# Fitting a nanobody to a muconolactone isomerase domain

The surface in question lies on a muconolactone isomerase domain-containing protein from Bacteroidota. It consists of helical stretches near the N-terminus, the loop between them, and a strand and loop from further along the chain. Greasy and charged side chains sit close together here, and our binder, a nanobody, covers them with all three of its CDR loops.

Target: MNRIILNITCELDKVPNIDVLLPKEFARGEELKQEGVLEHLFLKDNRMGAVLVFKDVDEARAQKIATSFPLFKYFEIDYIIADKLY

Starting nanobody: QVQLVESGGGLVQPGGSLRLSCAASGFTFRDYIMGWYRQAPGKQRELVARFRWGSSGYYADSVKGRFTISGDNAKNTVYLQMNSLKPEDTAVYYCNALTIRPGDNLEDLHYWGQGTQVTVSS

Here is the predicted structure of the unmutated complex.
Amino acid sequence: MNRIILNITCELDKVPNIDVLLPKEFARGEELKQEGVLEHLFLKDNRMGAVLVFKDVDEARAQKIATSFPLFKYFEIDYIIADKLY
Amino acid sequence: QVQLVESGGGLVQPGGSLRLSCAASGFTFRDYIMGWYRQAPGKQRELVARFRWGSSGYYADSVKGRFTISGDNAKNTVYLQMNSLKPEDTAVYYCNALTIRPGDNLEDLHYWGQGTQVTVSS
Repeated sequence: MNRIILNITCELDKVPNIDVLLPKEFARGEELKQEGVLEHLFLKDNRMGAVLVFKDVDEARAQKIATSFPLFKYFEIDYIIADKLY
Repeated sequence: QVQLVESGGGLVQPGGSLRLSCAASGFTFRDYIMGWYRQAPGKQRELVARFRWGSSGYYADSVKGRFTISGDNAKNTVYLQMNSLKPEDTAVYYCNALTIRPGDNLEDLHYWGQGTQVTVSS
């Protein structure tokens, strides 16, 4: 099945109002998980971002959903289209 | 359990320097954004400086070039070096840890110390 992988880079401590935005970011992620769109979320080992796996969406839809993250304007996102083999 | 204890506050003349310390326990720094906030009498608490381990930090405009946040991983301690102090820097200074890993409770991502008083006056 098709997956859209979002390779997100973000320096969280450089975000001016991170203390307000981060709880909202987590809440949005939980909504997407409950909707079945956000299948997996990984924190990068260096904590300079995350890797998200979106399920059952195309790239255009994934890009639109990404704009709904409170931290979106601080993200650098690389989108990867992949088939899940197992 | 996260615990934060500030020290190093005191009375200093304008133009002087102080170094605040925040001893931390109960967590690993890499999963937190560490910061210093301050609150003057009758004012809201405001961000002073914040950093994640390995970054150059983020500073409020009012303190840029005068204050430096840093850390010592071996001592589990965060510092605020305050140079060229002004009377308007007078406040209670609080150490803060903001988690970047949500736990079971998403309502409160912050942990706070008790504060240390900094007074800048002649």

Every structure and outcome below is a model's prediction, and none comes from an experiment. Residues are numbered sequentially along each chain, not by an antibody scheme. Mutations are always in the binder, and each mutant is compared with its parent, the best design up to that point.

## 1. Asp31Tyr, Arg52Lys, Ser55Asn, Tyr58Phe

Problem: What happens when CDR1 gains a ring and CDR2 takes three conservative swaps?

Solution: Predicted affinity decreases, so the parent stays. Tyr31 rests against the target's Arg47 but cannot make the aspartate's salt bridge. Lys52 trades the target's Arg47 for Met48, Asn55 still hydrogen-bonds to its Asp13, and Phe58 keeps Pro16 while losing Lys14. The missing charge pair is a plausible cause, though the effects cannot be separated.

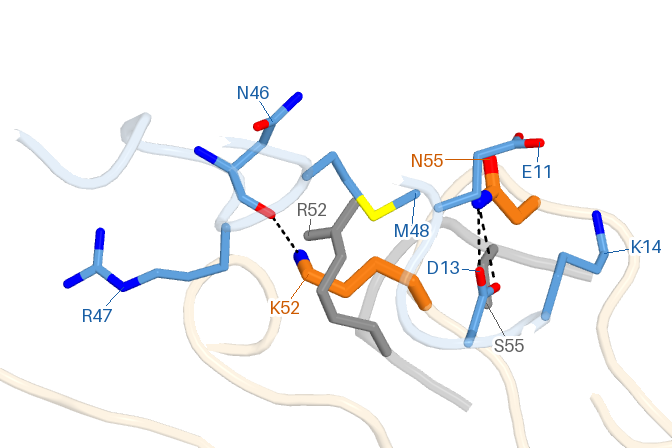
Arg52Lys and Ser55Asn near the target's Asp13, Asn46, Arg47 and Met48, with old side chains gray, new ones orange and target residues blue. Each close-up shows one of several predicted models, with close polar atoms joined by dashes; the text counts only contacts that most of the models share.

## 2. Tyr58Met, Leu109Trp

Problem: Does it matter if CDR2 loses a ring while CDR3 gains one?

Solution: Predicted affinity is essentially unchanged, and neither mutation is kept. Met58 lies against the target's Lys14 and Pro16, as tyrosine does. Trp109 adds the target's Leu22 to the leucine's partners, Pro23 and Phe26, with no evident net benefit.

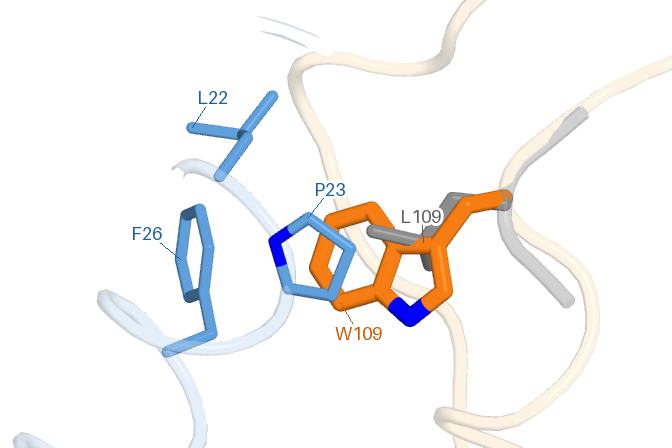
Leu109Trp beside the target's Leu22, Pro23 and Phe26.

## 3. Arg50Tyr, Ser56Tyr

Problem: How do two tyrosines fare in CDR2?

Solution: The mutant underperforms badly in silico and is dropped. In the parent, Arg50 hydrogen-bonds to the backbone of the target's Val15 and Pro16, and Ser56 bonds to its Lys14. The mutant cannot be placed reliably, perhaps because stiff rings cannot reproduce those bonds.

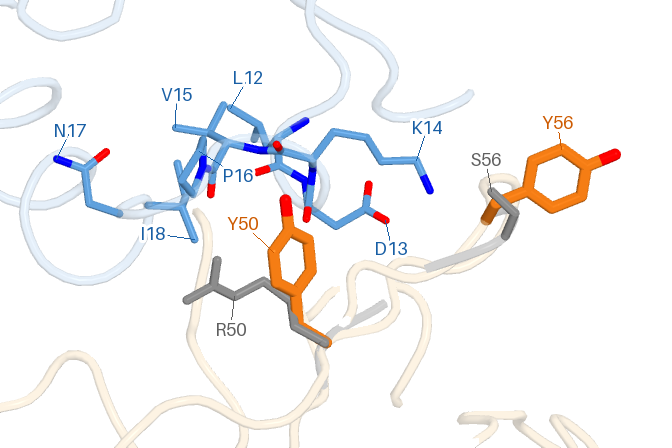
Arg50Tyr and Ser56Tyr, laid onto the parent's pose, along the target's Leu12 to Ile18.

## 4. Asp31Ser, Arg52Glu, Ser56Asn, Leu98Val

Problem: What follows from changing all three loops, with a charge reversal in CDR2?

Solution: It is predicted to bind far more weakly, and we keep the parent. No trustworthy complex emerges, so we can only infer why. Ser31 has no charge for the target's Arg47, and Glu52 would put an acid beside its Asp13. Asn56 may disturb the bond to the target's Lys14, and Val98 has less reach than leucine toward Ile18, Asp19 and Leu22.

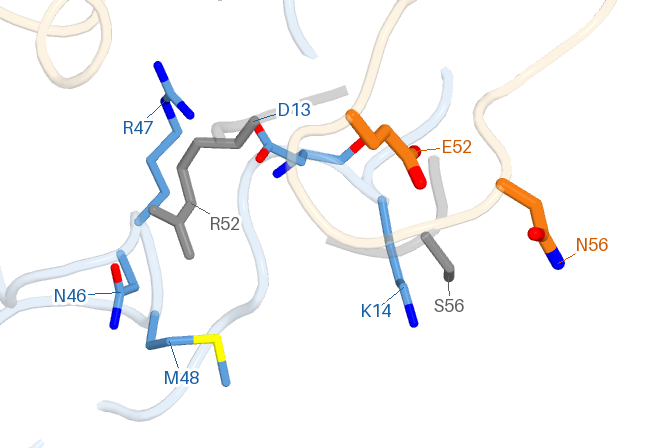
Arg52Glu and Ser56Asn near the target's Asp13, Lys14, Asn46 and Arg47.

## 5. Arg50Thr, Pro102Leu

Problem: What about a short residue in CDR2, together with leucine for a CDR3 proline?

Solution: This pair is expected to hurt severely and is discarded. The binding mode becomes uncertain. Threonine is probably too short to reach the target backbone that Arg50 holds, while losing Pro102, which sits against the target's Phe26, may loosen CDR3.

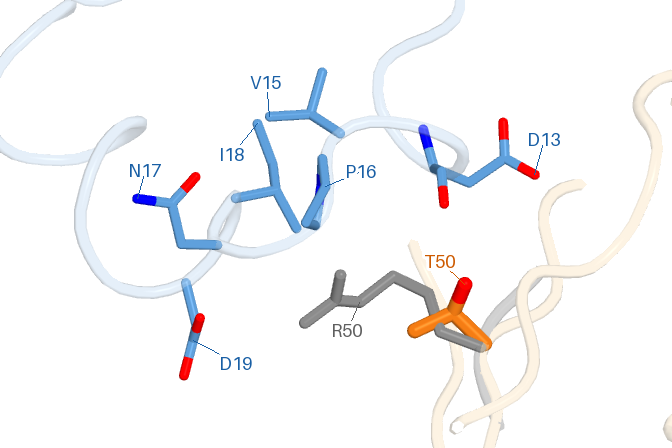
Arg50Thr, laid onto the parent's pose, near the target's Asp13, Val15, Pro16 and Ile18.

## 6. Arg30Pro, Asp31Ile, Phe51Trp, Ser55Glu

Problem: How does an uncharged pair in CDR1 combine with a larger ring and an acid in CDR2?

Solution: The mutant is far inferior by the score, and the parent stands. The model finds no convincing fit. Neither CDR1 salt bridge, Arg30 to the target's Asp45 or Asp31 to its Arg47, can survive these swaps. Glu55 may also repel the target's Asp13, which Phe51 only grazes in the parent.

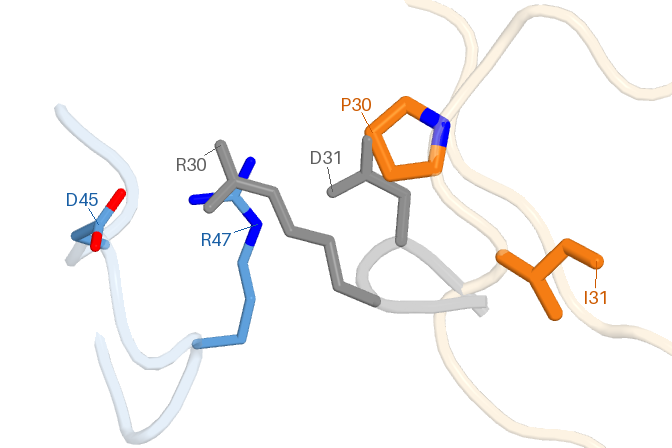
Arg30Pro and Asp31Ile, laid onto the parent's pose, by the target's Asp45 and Arg47.

## 7. Arg52Leu, Tyr58Lys, Ile100Val, His110Gln

Problem: What if CDR2 loses one positive charge and gains another, alongside two modest CDR3 changes?

Solution: Predicted affinity increases, and all four mutations pass to a new parent. Leu52 loses the bond to the backbone of the target's Asn46, but keeps its own backbone bond to Asp13 and nestles against Asp13, Arg47 and Met48. Removing a positive charge beside Arg47 may help, though no mutation is tested alone.

Val100 retains the target's Leu12 and Arg47, Lys58 keeps only Lys14, and Gln110 draws back from Asp19. The binder's Arg50 shifts a backbone partner from Pro16 to Asp13.

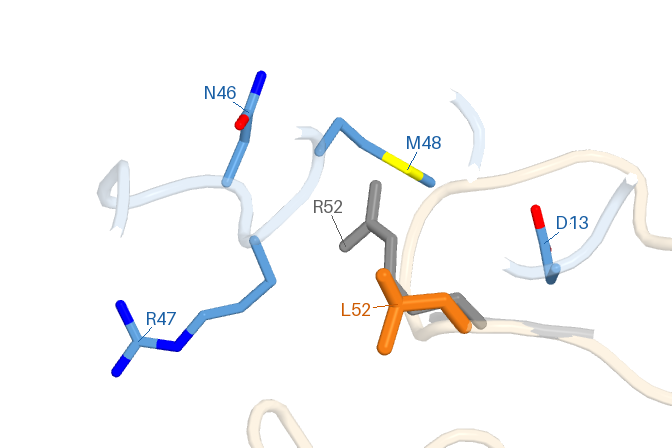
Arg52Leu among the target's Asp13, Asn46, Arg47 and Met48.

## 8. Ser55Lys, Arg101Tyr

Problem: What comes of adding a charge in CDR2 and removing one in CDR3?

Solution: Predicted affinity decreases sharply, so neither is retained. Tyr101 removes a like-charge pairing with the target's Arg47 and packs there and on Leu43, which looks attractive. But Lys55 lacks the serine's hydrogen bond to the target's Asp13. The binder's Ile33 and Leu52 also lose interactions with Asp13, and Ser56 lets go of Lys14, suggesting that CDR2 has been unseated.

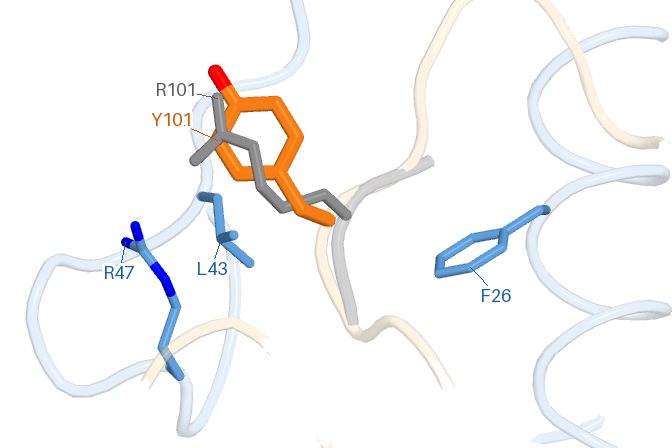
Arg101Tyr near the target's Phe26, Leu43 and Arg47.

## 9. Thr99Ser

Problem: Does one methyl group in CDR3 matter?

Solution: The mutant is level with the parent by the score and is not adopted. Either residue only brushes the target's Leu22 and Phe26, so the methyl seems to contribute little.

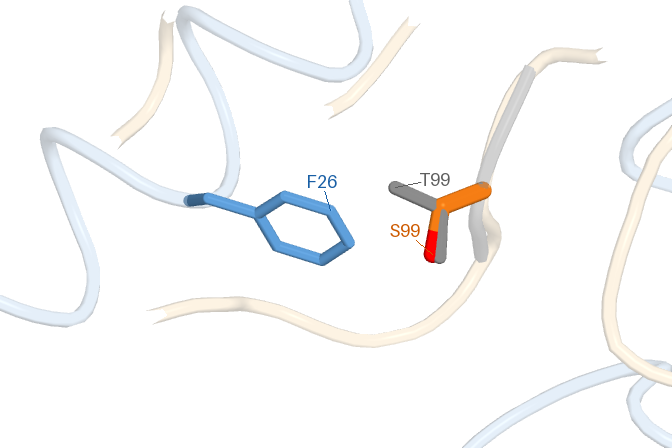
Thr99Ser near the target's Phe26.

## 10. Trp53Leu, Gly103Val

Problem: What do we get by shrinking a CDR2 residue and enlarging one in CDR3?

Solution: This mutant outperforms the parent in silico and replaces it, carrying both mutations forward. Position 53 has no lasting contact before or after, and Val103 makes only a glancing new one with the target's Phe26. The contacts do not explain the gain.

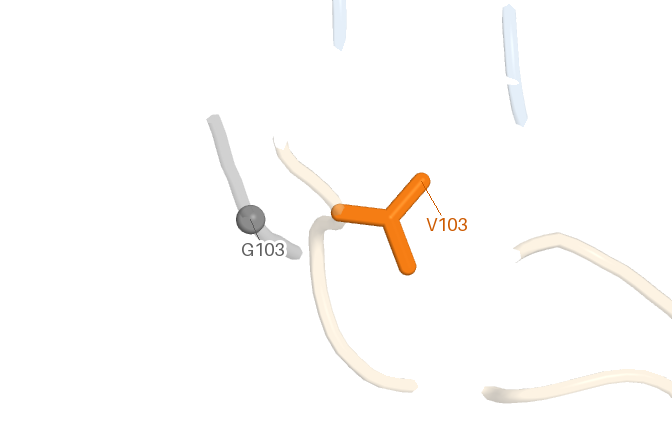
Gly103Val, with no target residue close enough to draw.

## 11. Thr99Ser

Problem: Does the same CDR3 swap behave differently in the new parent?

Solution: Predicted affinity again holds steady, and threonine stays. Both side chains remain at the fringe of the target's Leu22 and Phe26.

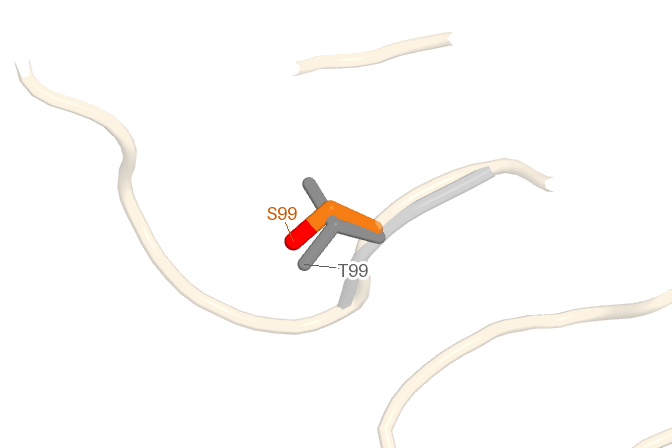
Thr99Ser, with no target residue near enough to show.

## 12. Arg30Glu, Ile33Lys, Val100Ile, Pro102Val

Problem: How do two charge changes in CDR1 fare with two aliphatic swaps in CDR3?

Solution: The combination is expected to hurt greatly and is set aside. With no dependable pose, we reason from the parent. Glu30 would face the target's Asp45 with a like charge, and Lys33 would bring a charge against its greasy Leu12 and Ile18. Val102 replaces the proline on the target's Phe26, while Ile100 merely restores the starting residue.

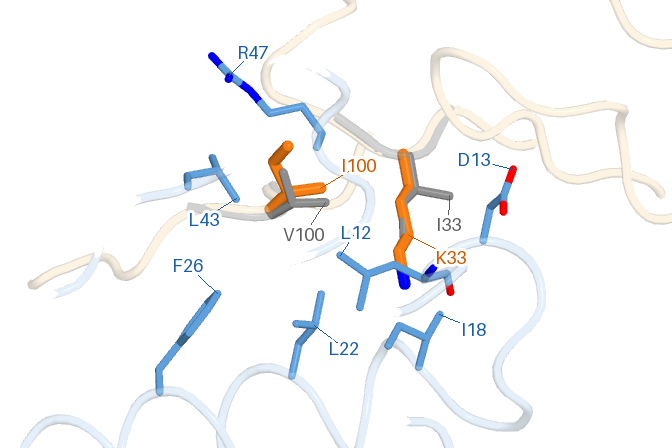
Ile33Lys and Val100Ile, laid onto the parent's pose, near the target's Leu12, Asp13, Ile18 and Arg47.

## 13. Ser56Trp

Problem: What does a lone tryptophan do at this CDR2 position?

Solution: It is predicted to bind much more weakly, so serine stays. The hydrogen bond to the target's Lys14 disappears, and the large ring hardly meets that residue. This isolated change suggests that the site prefers a small hydroxyl, which fits the earlier tyrosine and asparagine mutants.

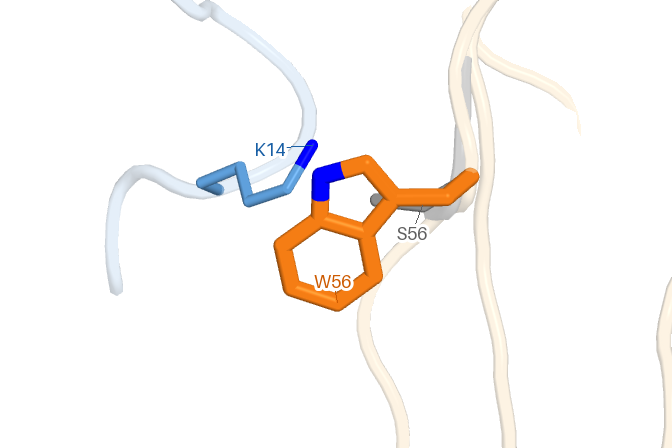
Ser56Trp beside the target's Lys14.

## 14. Ser56Asp, Gly57Tyr, Val100Phe, Pro102Ile

Problem: What is the effect of an acid and a ring in CDR2, plus bulkier residues in CDR3?

Solution: The mutant falls far below the parent by the score and goes no further. Its placement is unresolved. Asp56 could in principle pair with the target's Lys14, but Tyr57 may strain the loop next door. Phe100 may crowd the target's Leu12 and Arg47, and Ile102 removes the proline at Phe26.

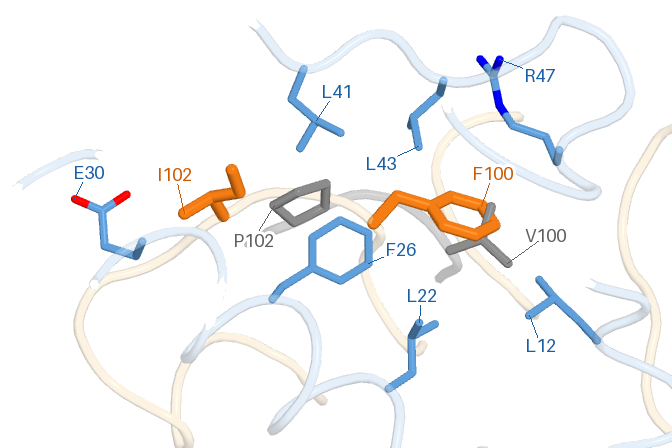
Val100Phe and Pro102Ile near the target's Leu12, Phe26, Leu43 and Arg47.

## 15. Asp31Leu

Problem: What if this CDR1 residue keeps roughly its shape but loses its charge?

Solution: Predicted affinity drops steeply, and aspartate is retained. The salt bridge to the target's Arg47 gives way to faint contact with Leu43 and Arg47. The binder's Val100 also loses Arg47, and a new bond to it from the Arg30 backbone does not compensate. The charge appears to matter, consistent with every earlier replacement here.

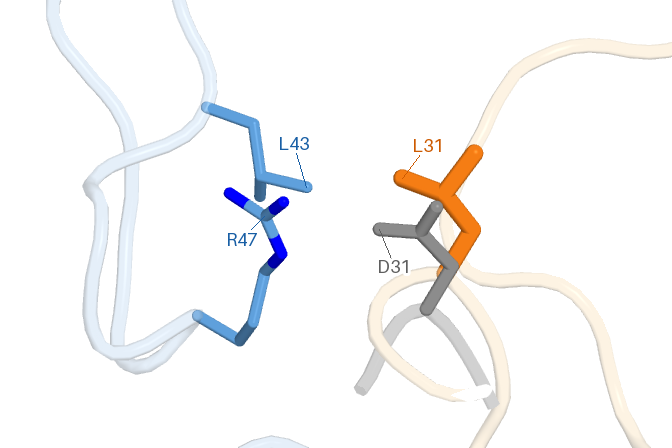
Asp31Leu near the target's Leu43 and Arg47.

## 16. Phe29Ile

Problem: What happens when a CDR1 ring becomes a branched aliphatic side chain?

Solution: The mutant is predicted to bind more tightly and becomes the parent. Neither residue has a stable contact with the target, although the binder's Ser55 now packs against the target's Met48. The effect is presumably indirect, perhaps through the way the loops settle.

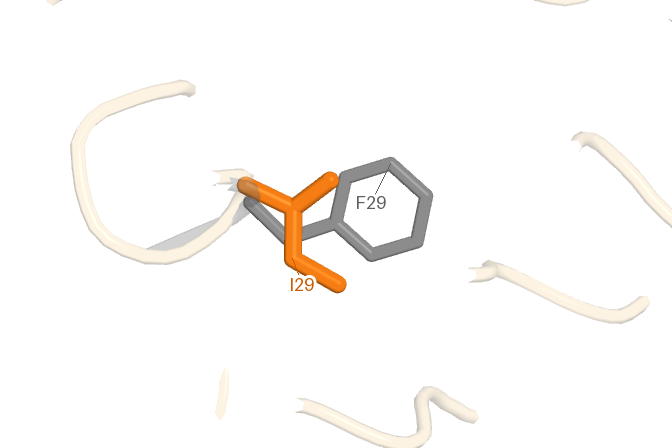
Phe29Ile, with no target residue within drawing range.

## 17. Asp31Gln, Ile33Leu, Ser56Trp, Arg101Trp

Problem: How do two mild-looking CDR1 swaps fare with tryptophans in CDR2 and CDR3?

Solution: They underperform heavily in silico, leaving the parent in place. No clear binding mode is found. Gln31 forfeits the salt bridge to the target's Arg47, and Trp56 is already costly alone. We therefore learn little about Leu33, facing the target's Leu12 and Ile18, or Trp101, near its Arg47.

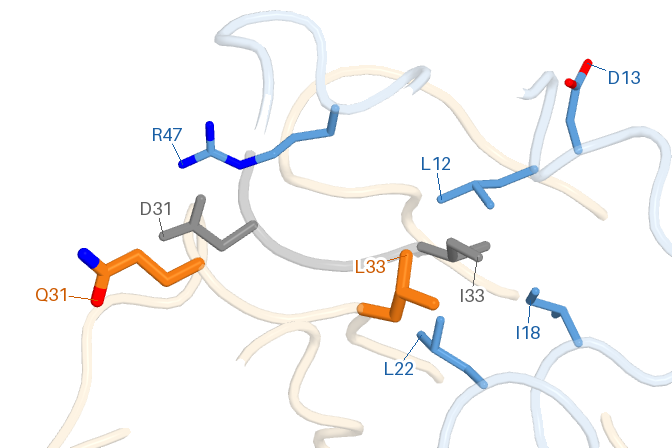
Ile33Leu and Asp31Gln near the target's Leu12, Asp13, Ile18 and Arg47.

## 18. Ile33Trp

Problem: What does extra bulk alone do at this CDR1 position?

Solution: It is expected to hurt badly, and isoleucine stays. Ile33 fits against the target's Leu12, Asp13 and Ile18, whereas the mutant yields no credible complex. Tryptophan is probably too large for that space.

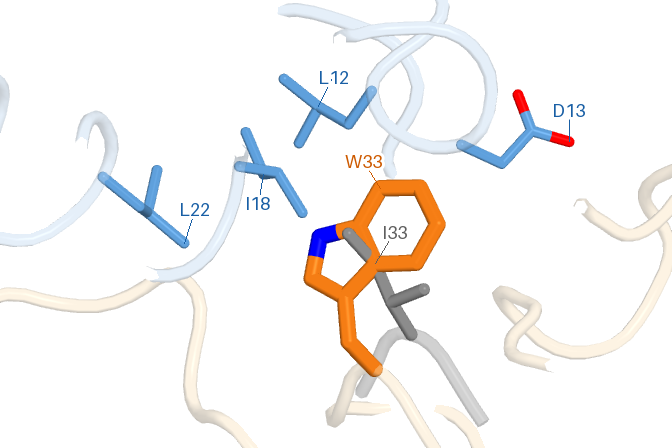
Ile33Trp by the target's Leu12, Asp13, Ile18 and Leu22.

## 19. Asp104Pro

Problem: What does an additional proline do in CDR3?

Solution: The mutant performs on a par with the parent in silico and is not taken up. Neither side chain consistently reaches the target, which may be why the swap is tolerated.

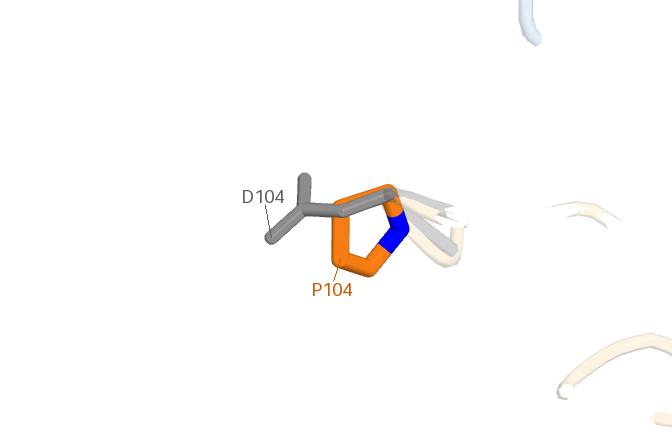
Asp104Pro, with no target residue close enough to include.

## The final design

The best design is mutant 16, which carries Phe29Ile, Arg52Leu, Trp53Leu, Tyr58Lys, Ile100Val, Gly103Val and His110Gln. It far outperforms the start in silico, and its interface is modelled with confidence.

Final nanobody: QVQLVESGGGLVQPGGSLRLSCAASGFTIRDYIMGWYRQAPGKQRELVARFLLGSSGKYADSVKGRFTISGDNAKNTVYLQMNSLKPEDTAVYYCNALTVRPVDNLEDLQYWGQGTQVTVSS

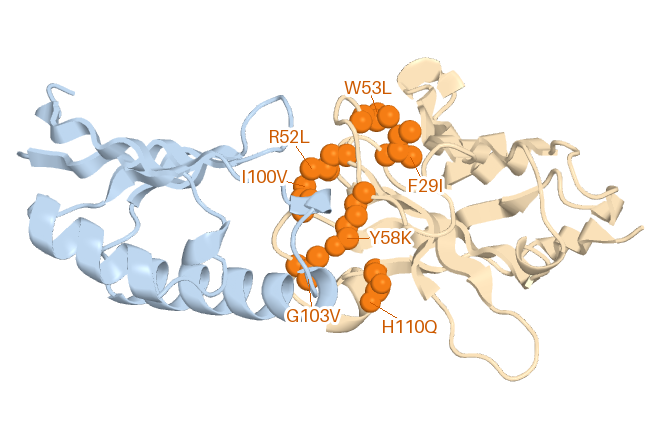
The final complex, with the target pale blue, the binder pale orange and side chains that differ from the start as orange spheres.

## What this target wants

The predictions favor complementary charges in CDR1: Asp31 for the target's Arg47 and, on less direct evidence, Arg30 for its Asp45. In CDR2 they favor a long hydrogen-bond donor, Arg50, for the backbone of the target's Asp13 and Val15, and small hydroxyls, Ser55 and Ser56, for its Asp13 and Lys14.

Moderately sized nonpolar residues supply the packing. The binder's Ile33, Leu98 and Val100 cover the target's Leu12, Ile18 and Leu22, while Leu52 lies against Asp13 and Arg47. Pro102 meets the target's Phe26, and Leu109 its Pro23. Some gains arise at binder positions with little or no contact, namely 29 and the pair 53 and 103.

The clearest things to avoid, each predicted to be costly by itself, are losing the acid at 31 and placing tryptophan at 33 or 56. Replacing Arg50 or Pro102 also looks risky, though both are changed only alongside other mutations.